# Reading a minibinder interface on molybdopterin synthase

The target is the catalytic subunit of molybdopterin synthase from Desulfatibacillum, or possibly one domain of it: MGVTAFTTEEPFDLQGFMDRFREAEDDSTGTIVMHHGKVKRPGKVVRDFSRVLLEPVLPSPEKDMQQIGQNILKKYGLNQVFIVHRIGEVHARDDVLFVAVSAVTRDIAFSGCADIVDAIKEEKILRLVEVP

The starting design is a 64-residue minibinder: DYGDALVVVRYDPYYNQYEVYIFEDDDDHFKDIWYMIVDADSDDDLENLLAWLRDKFKRVIVVN

Predicted starting complex, target first:
């Protein structure tokens, strides 16, 4: 019951993430919300990129994501927060960000998940580089 | 802000839950996909869920 946050260089095991998330599910949970970010093409800087590099800008991206999750878990009274960010080399259609939250009601679950995603994007914890 | 999103709702009778898939495409580097699992507590929960979704999203489809 709380916040899980980590990075990985490996392709996402989405079923495994969901299994870990549901294993700790609280009986009061009425809604689960998940956000799933994927690399898309055409790119913003390099339209026809061959690959994308996801590089930490800050020294401890996992600690930063953990703090974001804790702040928003407390703000909305969420039951669980689960955050995974990909690092390293990825390609179009690869998974980059997985955020799951659980809460008593759908309003706070959706708002909490959306706020976490926005905070991660706004703090620019990782840099995205599109490579030709 | 969710004007281009497509929302698909289906009911899972085994778990008595609504599954909500939200497909959002914006100018960011990512294609954003949201998924919600919402418990069905009463007979009018679908109407309430759809009203909530249609307040946030323009394109909401129910599938059987």
């Amino acid at each position: 019951m709380g916040v899980t946050a980590f990075t990985t260089e490996e392709p996402f095991d989405l079923q495994g993430f969901m299994d870990r998330f549901r294993e700790a599910e609280d009986d009061s949970t009425g809604t689960i919300v998940m956000h799933h970010g994927k690399v898309k093409r055409p790119g913003k800087v390099v339209r026809d990129f061959s690959r994308v590099l996801l590089e930490p800008v800050l020294p401890s991206p996992e600690k930063d994501m953990q703090q974001i999750g804790q702040n928003i878990l407390k703000k909305y009274g969420l039951n669980q927060v689960f955050i995974v960010h990909r690092i390293g080399e990825v390609h179009a259609r690869d998974d980059v960000l997985f955020v799951a939250v659980s809460a008593v009601t759908r309003d706070i679950a959706f708002s909490g998940c959306a706020d976490i995603v926005d905070a991660i994007k706004e703090e620019k914890i990782l840099r995205l580089v599109e490579v030709p | 802000d969710y004007g281009d999103a497509l929302v698909v709702v289906r009911y899972d009778p085994y778990y008595n839950q609504y599954e909500v898939y939200i497909f959002e495409d914006d100018d960011d580097h990512f294609k954003d996909i949201w998924y919600m699992i919402v418990d069905a507590d009463s007979d009018d929960d679908l109407e309430n869920l759809l009203a909530w979704l249609r307040d946030k999203f323009k394109r909401v489809i129910v599938v059987n």

The site combines a target strand running from G30 to V39, a helix face carrying R106, D107, F110, C113, A114, V117 and K121, and a loop bearing K40 and K44. The binder pairs its third strand with that target strand, backbone to backbone, and lays side chains against the helix.

Every structure and binding verdict here comes from computation, and none from measurement. Each candidate is compared with the baseline, the leading design at that point. Substitutions always refer to the binder.

## 1. F30Q

Q: What happens when a phenylalanine on the pairing strand becomes glutamine?

A: F30Q is predicted to be neutral, and the baseline stays. The binder's F30 rests on target V96, K121 and L128, whereas glutamine only grazes target K38, K40 and L128. Next door, the binder's H29 loses its contacts with target K40, L128 and E130. These losses cost surprisingly little, suggesting that this end of the interface is forgiving.

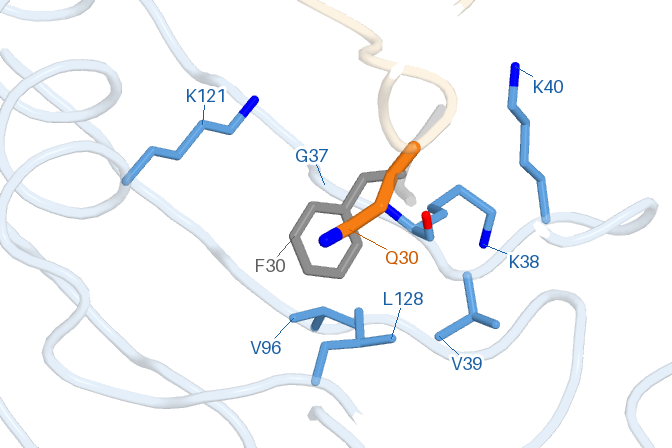
F30Q near target V96, K121 and L128, with the old side chain gray, the new one orange and target residues blue. In every panel, a dashed line is a polar contact in that particular model; the description keeps to bonds found in a majority of the models.

## 2. W52E

Q: Can glutamate stand in for the tryptophan on the binder's first helix?

A: This candidate underperforms in silico and is dropped. The binder's W52 lies across target R106, D107 and F110 and hydrogen-bonds to D107. With glutamate, no reliable bound arrangement emerges. An acid might pair with the arginine, but it removes a broad aromatic surface and puts negative charge near the aspartate, either of which could explain the result.

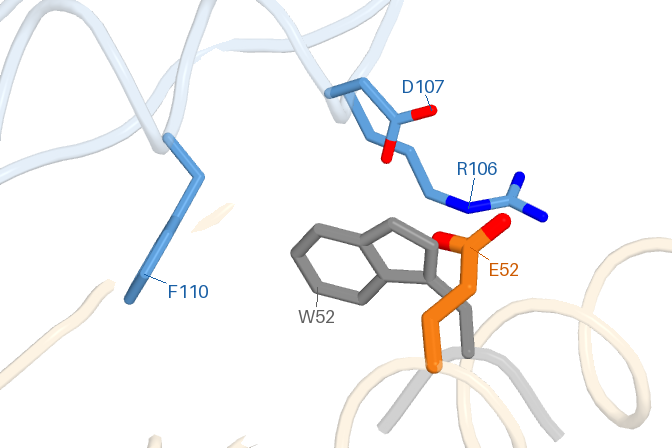
W52E, laid onto the earlier design's pose, beside target R106, D107 and F110.

## 3. I37W/V38R

Q: How do two larger side chains fare late in the pairing strand?

A: The pair is predicted to be harmful, so neither is kept. In the baseline, binder I37 makes backbone hydrogen bonds with target I32, while binder V38 brushes target G30 and T31. The candidate cannot be placed with confidence. Crowding, or the loss of strand-favoring β-branched residues, may be responsible, but the two substitutions cannot be separated here.

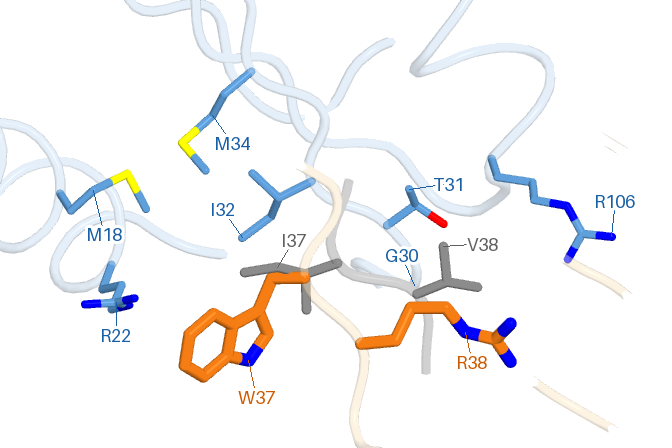
I37W/V38R with target G30, T31, I32, M34 and R106.

## 4. F57L

Q: What if a loop phenylalanine becomes leucine?

A: F57L is predicted to be deleterious and is set aside. The binder's F57 sits against target F110, and with leucine the pose becomes uncertain. Leucine is still hydrophobic, so the ring's size or flat shape probably matters.

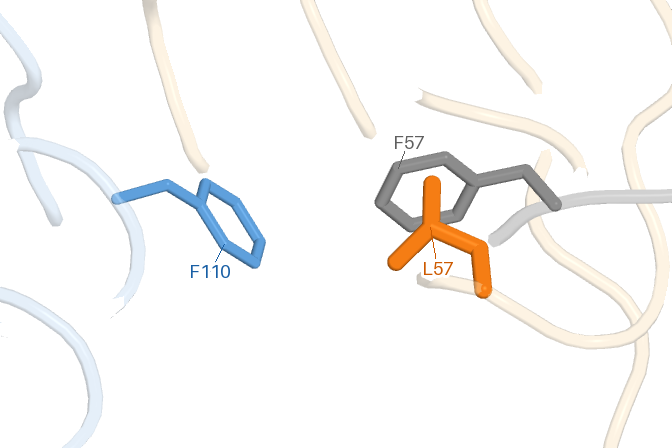
F57L next to target F110.

## 5. H29V

Q: What does valine do in place of the histidine just before the pairing strand?

A: The substitution is predicted to be harmless but brings no gain, leaving the baseline unchanged. Binder H29 pairs its backbone with target K40, touches K44 and L128, and hydrogen-bonds to E130. Valine keeps only the L128 contact. As with F30Q, contacts in this corner appear dispensable.

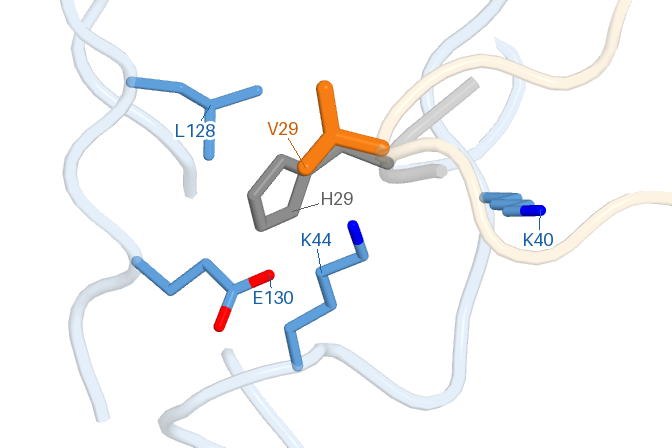
H29V among target K40, K44, L128 and E130.

## 6. W34L

Q: How does leucine compare with tryptophan in the middle of the pairing strand?

A: W34L underperforms in silico and goes no further. The binder's W34 reaches from H35 on the target strand to C113, A114 and V117 on the target helix. The leucine version has no dependable pose, plausibly because the smaller side chain cannot fill this mostly nonpolar space.

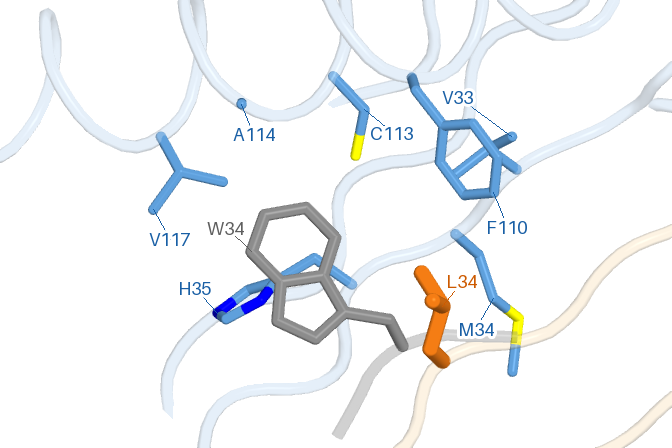
W34L with target H35, C113, A114 and V117.

## 7. Y2W

Q: What follows from swapping the tyrosine near the binder's N-terminus for tryptophan?

A: Y2W is predicted to be beneficial and joins the baseline. Both rings lean on target F110, but in the new model binder I22 and M36 also reach that residue. The larger indole may help close a hydrophobic cluster around the target's phenylalanine.

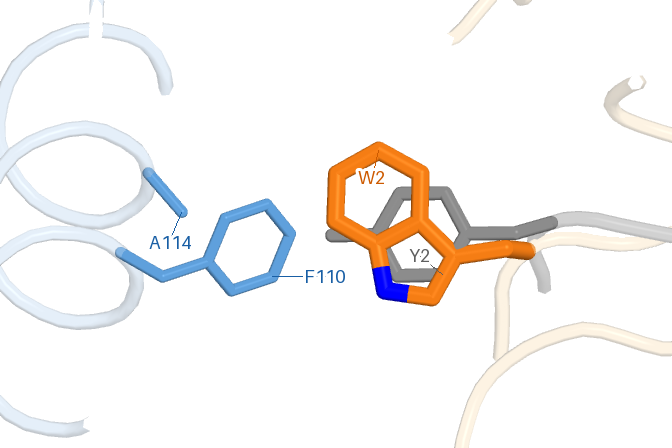
Y2W beside target F110 and A114.

## 8. K56I

Q: What about isoleucine for a lysine on the binder's first helix?

A: This candidate outperforms the baseline in silico, so K56I is carried forward with Y2W. Binder K56 only skims target D107 and F110, and isoleucine makes no consistent target contact. Elsewhere, binder D28 gains a salt bridge to target K44. Binder D26 loses one to target K121, and hydrogen bonds disappear from binder F30 to target K40 and from binder W52 to target D107. These shifts do not clearly explain the gain.

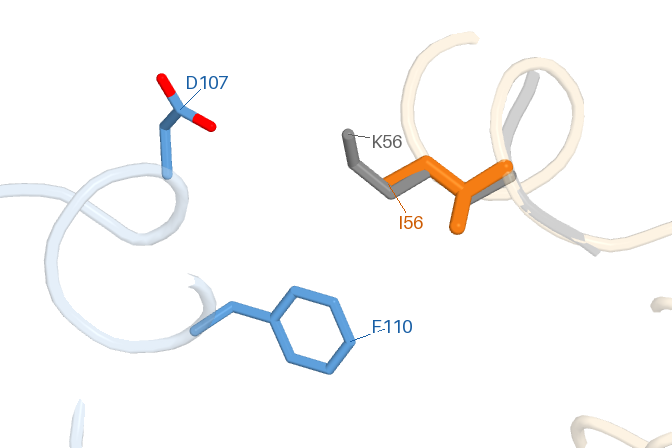
K56I near target D107 and F110.

## 9. D32E

Q: What happens when an aspartate on the pairing strand grows by one carbon?

A: D32E is predicted to be strongly deleterious and is discarded. Binder D32 nestles against target H35, hydrogen-bonds to it and forms a salt bridge with target K121. Glutamate keeps the charge, yet yields no trustworthy pose. The likely constraint is reach, with a short side chain placing its polar tip where both partners can meet it.

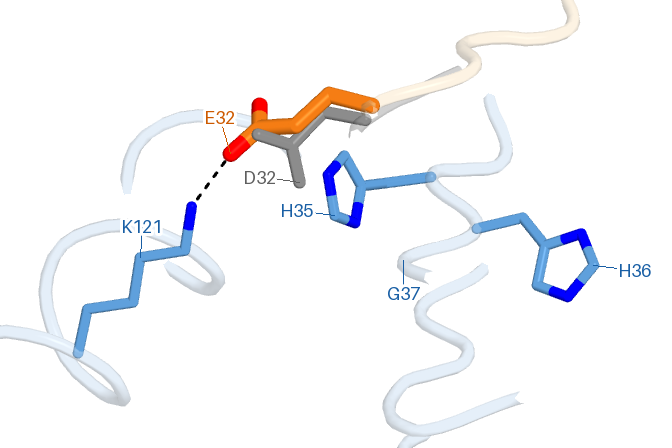
D32E with target H35 and K121.

## 10. F57L

Q: How does F57L fare now that Y2W and K56I are present?

A: It is predicted to be very harmful, and phenylalanine stays. Binder F57 still touches target F110 in this baseline, and leucine again leaves the pose unresolved. The tryptophan at binder position 2 apparently cannot compensate for the missing ring.

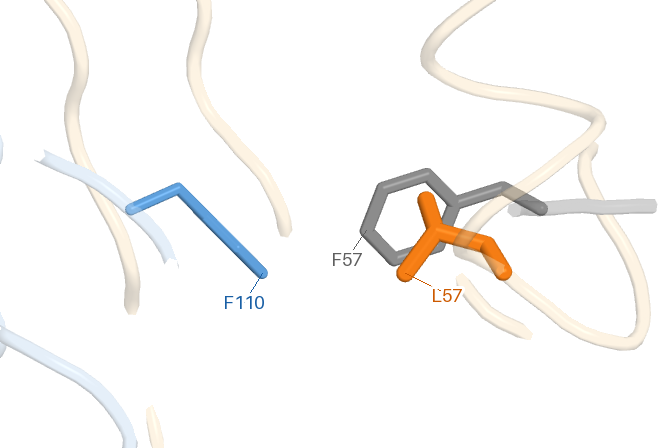
F57L alongside target F110.

## 11. I37V

Q: What is the effect of trimming one carbon from a strand isoleucine?

A: The candidate underperforms in silico and is not adopted. Valine preserves the backbone pairing with target I32 but loses the contact that binder I37 now makes with target M34. Since both residues suit a strand, the missing hydrophobic reach is the likely cost.

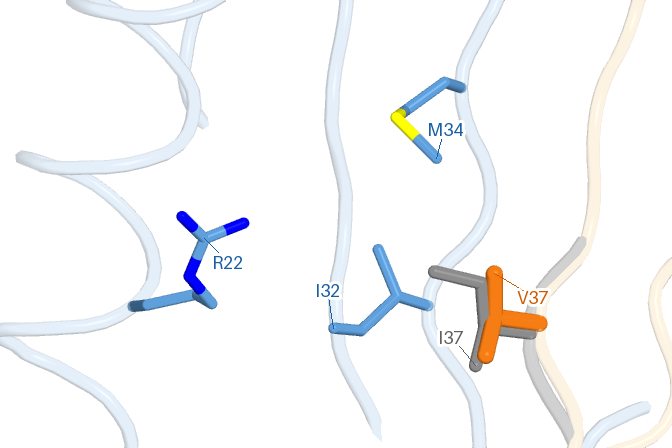
I37V near target I32 and M34.

## 12. D32N/Y35L

Q: What comes of changing the strand's aspartate to asparagine and its tyrosine to leucine?

A: Together they are predicted to be helpful, and both enter the baseline. Binder N32 keeps the packing and hydrogen bond with target H35, and replaces the salt bridge to target K121 with a hydrogen bond. Binder L35, like the tyrosine, pairs with and rests on target M34. A salt bridge from binder D44 to target R106 is lost.

The contacts do not account for the gain, and neither substitution can claim it alone. Set beside D32E, though, the result suggests that length matters more than charge at position 32.

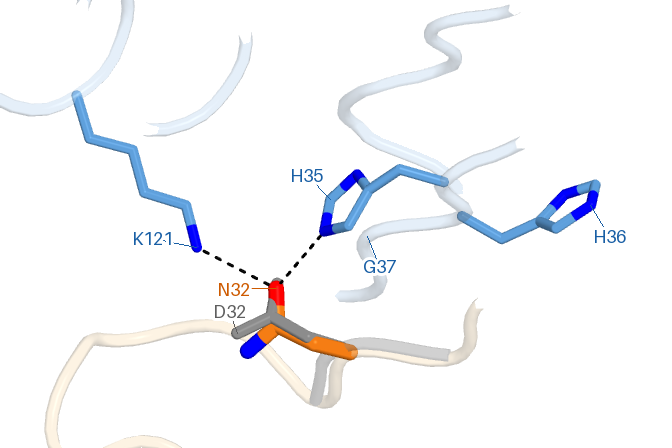
D32N with target H35 and K121.

## 13. M36I

Q: Can a branched side chain replace the pairing strand's methionine?

A: M36I underperforms badly in silico, so methionine remains. Either residue touches target V33 and F110, but the surroundings change. Binder N32 loses its hydrogen bond to target K121, and binder D39 lets go of target G30. New contacts, from binder W2 to target A114 and from binder Y15 and Q17 to target R22, do not make up the difference. Branching close to the backbone may nudge the strand out of position where flexible methionine fits.

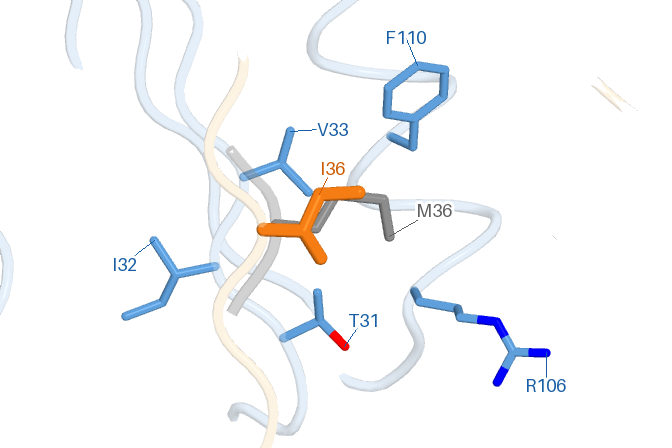
M36I among target V33, R106 and F110.

## 14. L35K/I37V

Q: What happens with lysine at position 35 and valine at position 37?

A: The combination is predicted to be highly deleterious and is left behind. Binder L35 and I37 both lie against target M34, with their backbones paired to target M34 and I32 respectively. The candidate gives no confident placement. I37V alone was milder and kept its pose, albeit on an earlier baseline, so a charge beside the methionine probably adds to the damage.

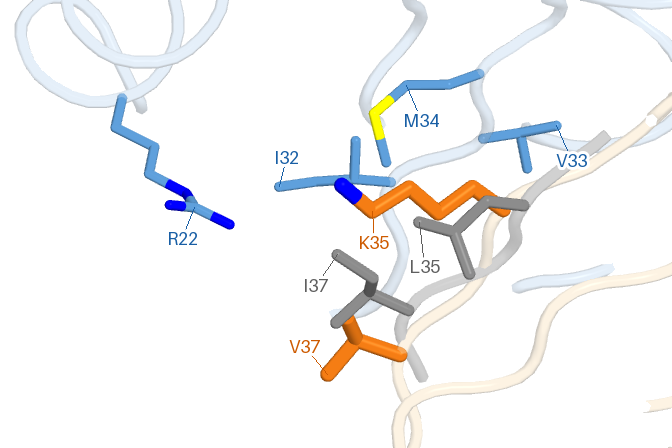
L35K/I37V, laid onto the earlier design's pose, with target I32, V33 and M34.

## 15. K31D

Q: What does reversing a charge near the target's lysines do?

A: K31D is predicted to be harmful and is not retained. Aspartate keeps the backbone pairing with target K38 and adds a contact with target K40. Binder F30 now touches target K38 and binder L49 touches target R106, while binder N32 stops packing against target H35. The charge looks complementary, but no new salt bridge appears. Aspartate's low preference for strands may contribute.

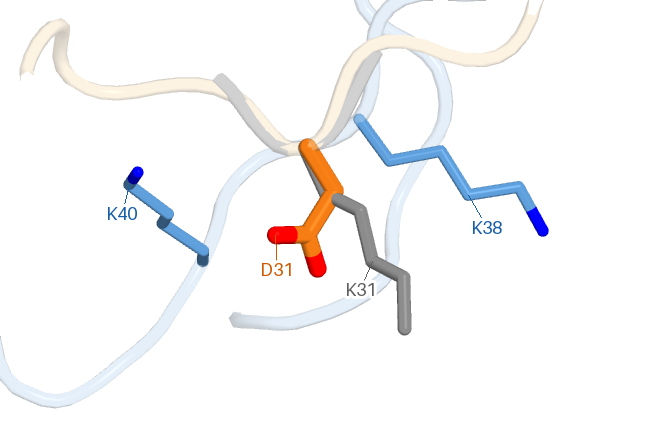
K31D beside target K38 and K40.

## 16. K31D/M36I

Q: How do K31D and M36I behave together?

A: The pair falls far short of the baseline in silico, and neither is kept. Binder D31 touches target K40 but no longer pairs with target K38. Binder I36 still meets target V33 and F110, while binder D39 again loses target G30. Binder Y15 and Q17 reach target R22, and binder W34 reaches target F110. With pairing lost at both ends of the strand, the pattern resembles a shifted binder, much as with M36I alone.

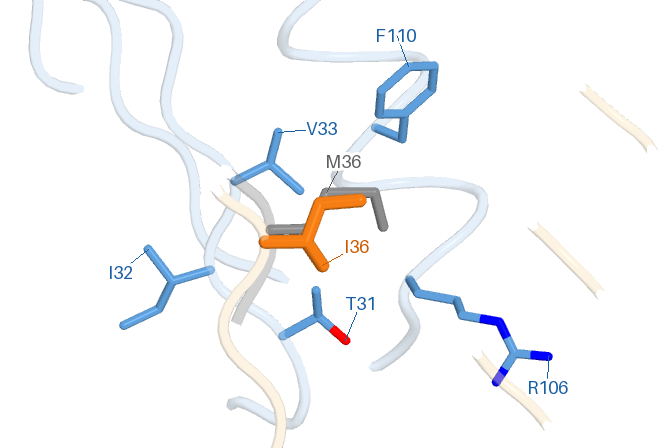
M36I with target V33, R106 and F110.

## The resulting design

The best design overall is candidate 12, which carries Y2W/D32N/Y35L/K56I: DWGDALVVVRYDPYYNQYEVYIFEDDDDHFKNIWLMIVDADSDDDLENLLAWLRDIFKRVIVVN

It far outperforms the starting design in silico, and its interface is predicted with confidence.

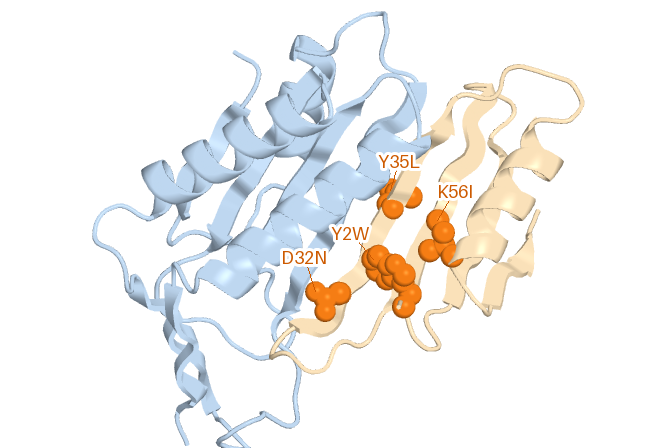
The whole final complex, with the target pale blue, the binder pale orange and the side chains that differ from the start as orange spheres.

## What this target wants

The predictions favor an unbroken strand pairing, from binder K31 opposite target K38 to binder D39 opposite target G30. Along it, they favor a short polar residue at binder position 32 for target H35 and K121, tryptophan at 34 to reach the target helix, and flexible methionine at 36. Target M34 is best met by hydrophobic side chains, here binder L35 and I37.

Around target F110, the models prefer large aromatic rings: binder W2, W52 and F57. They also favor isoleucine over lysine at binder position 56, for reasons the contacts leave open. Binder positions 29 and 30 appear more tolerant.

The predictions argue against shrinking those rings or W34, lengthening position 32, branching position 36, trimming position 37 and placing aspartate at 31. On less direct evidence, they also disfavor lysine at 35 and the bulky pair at 37 and 38.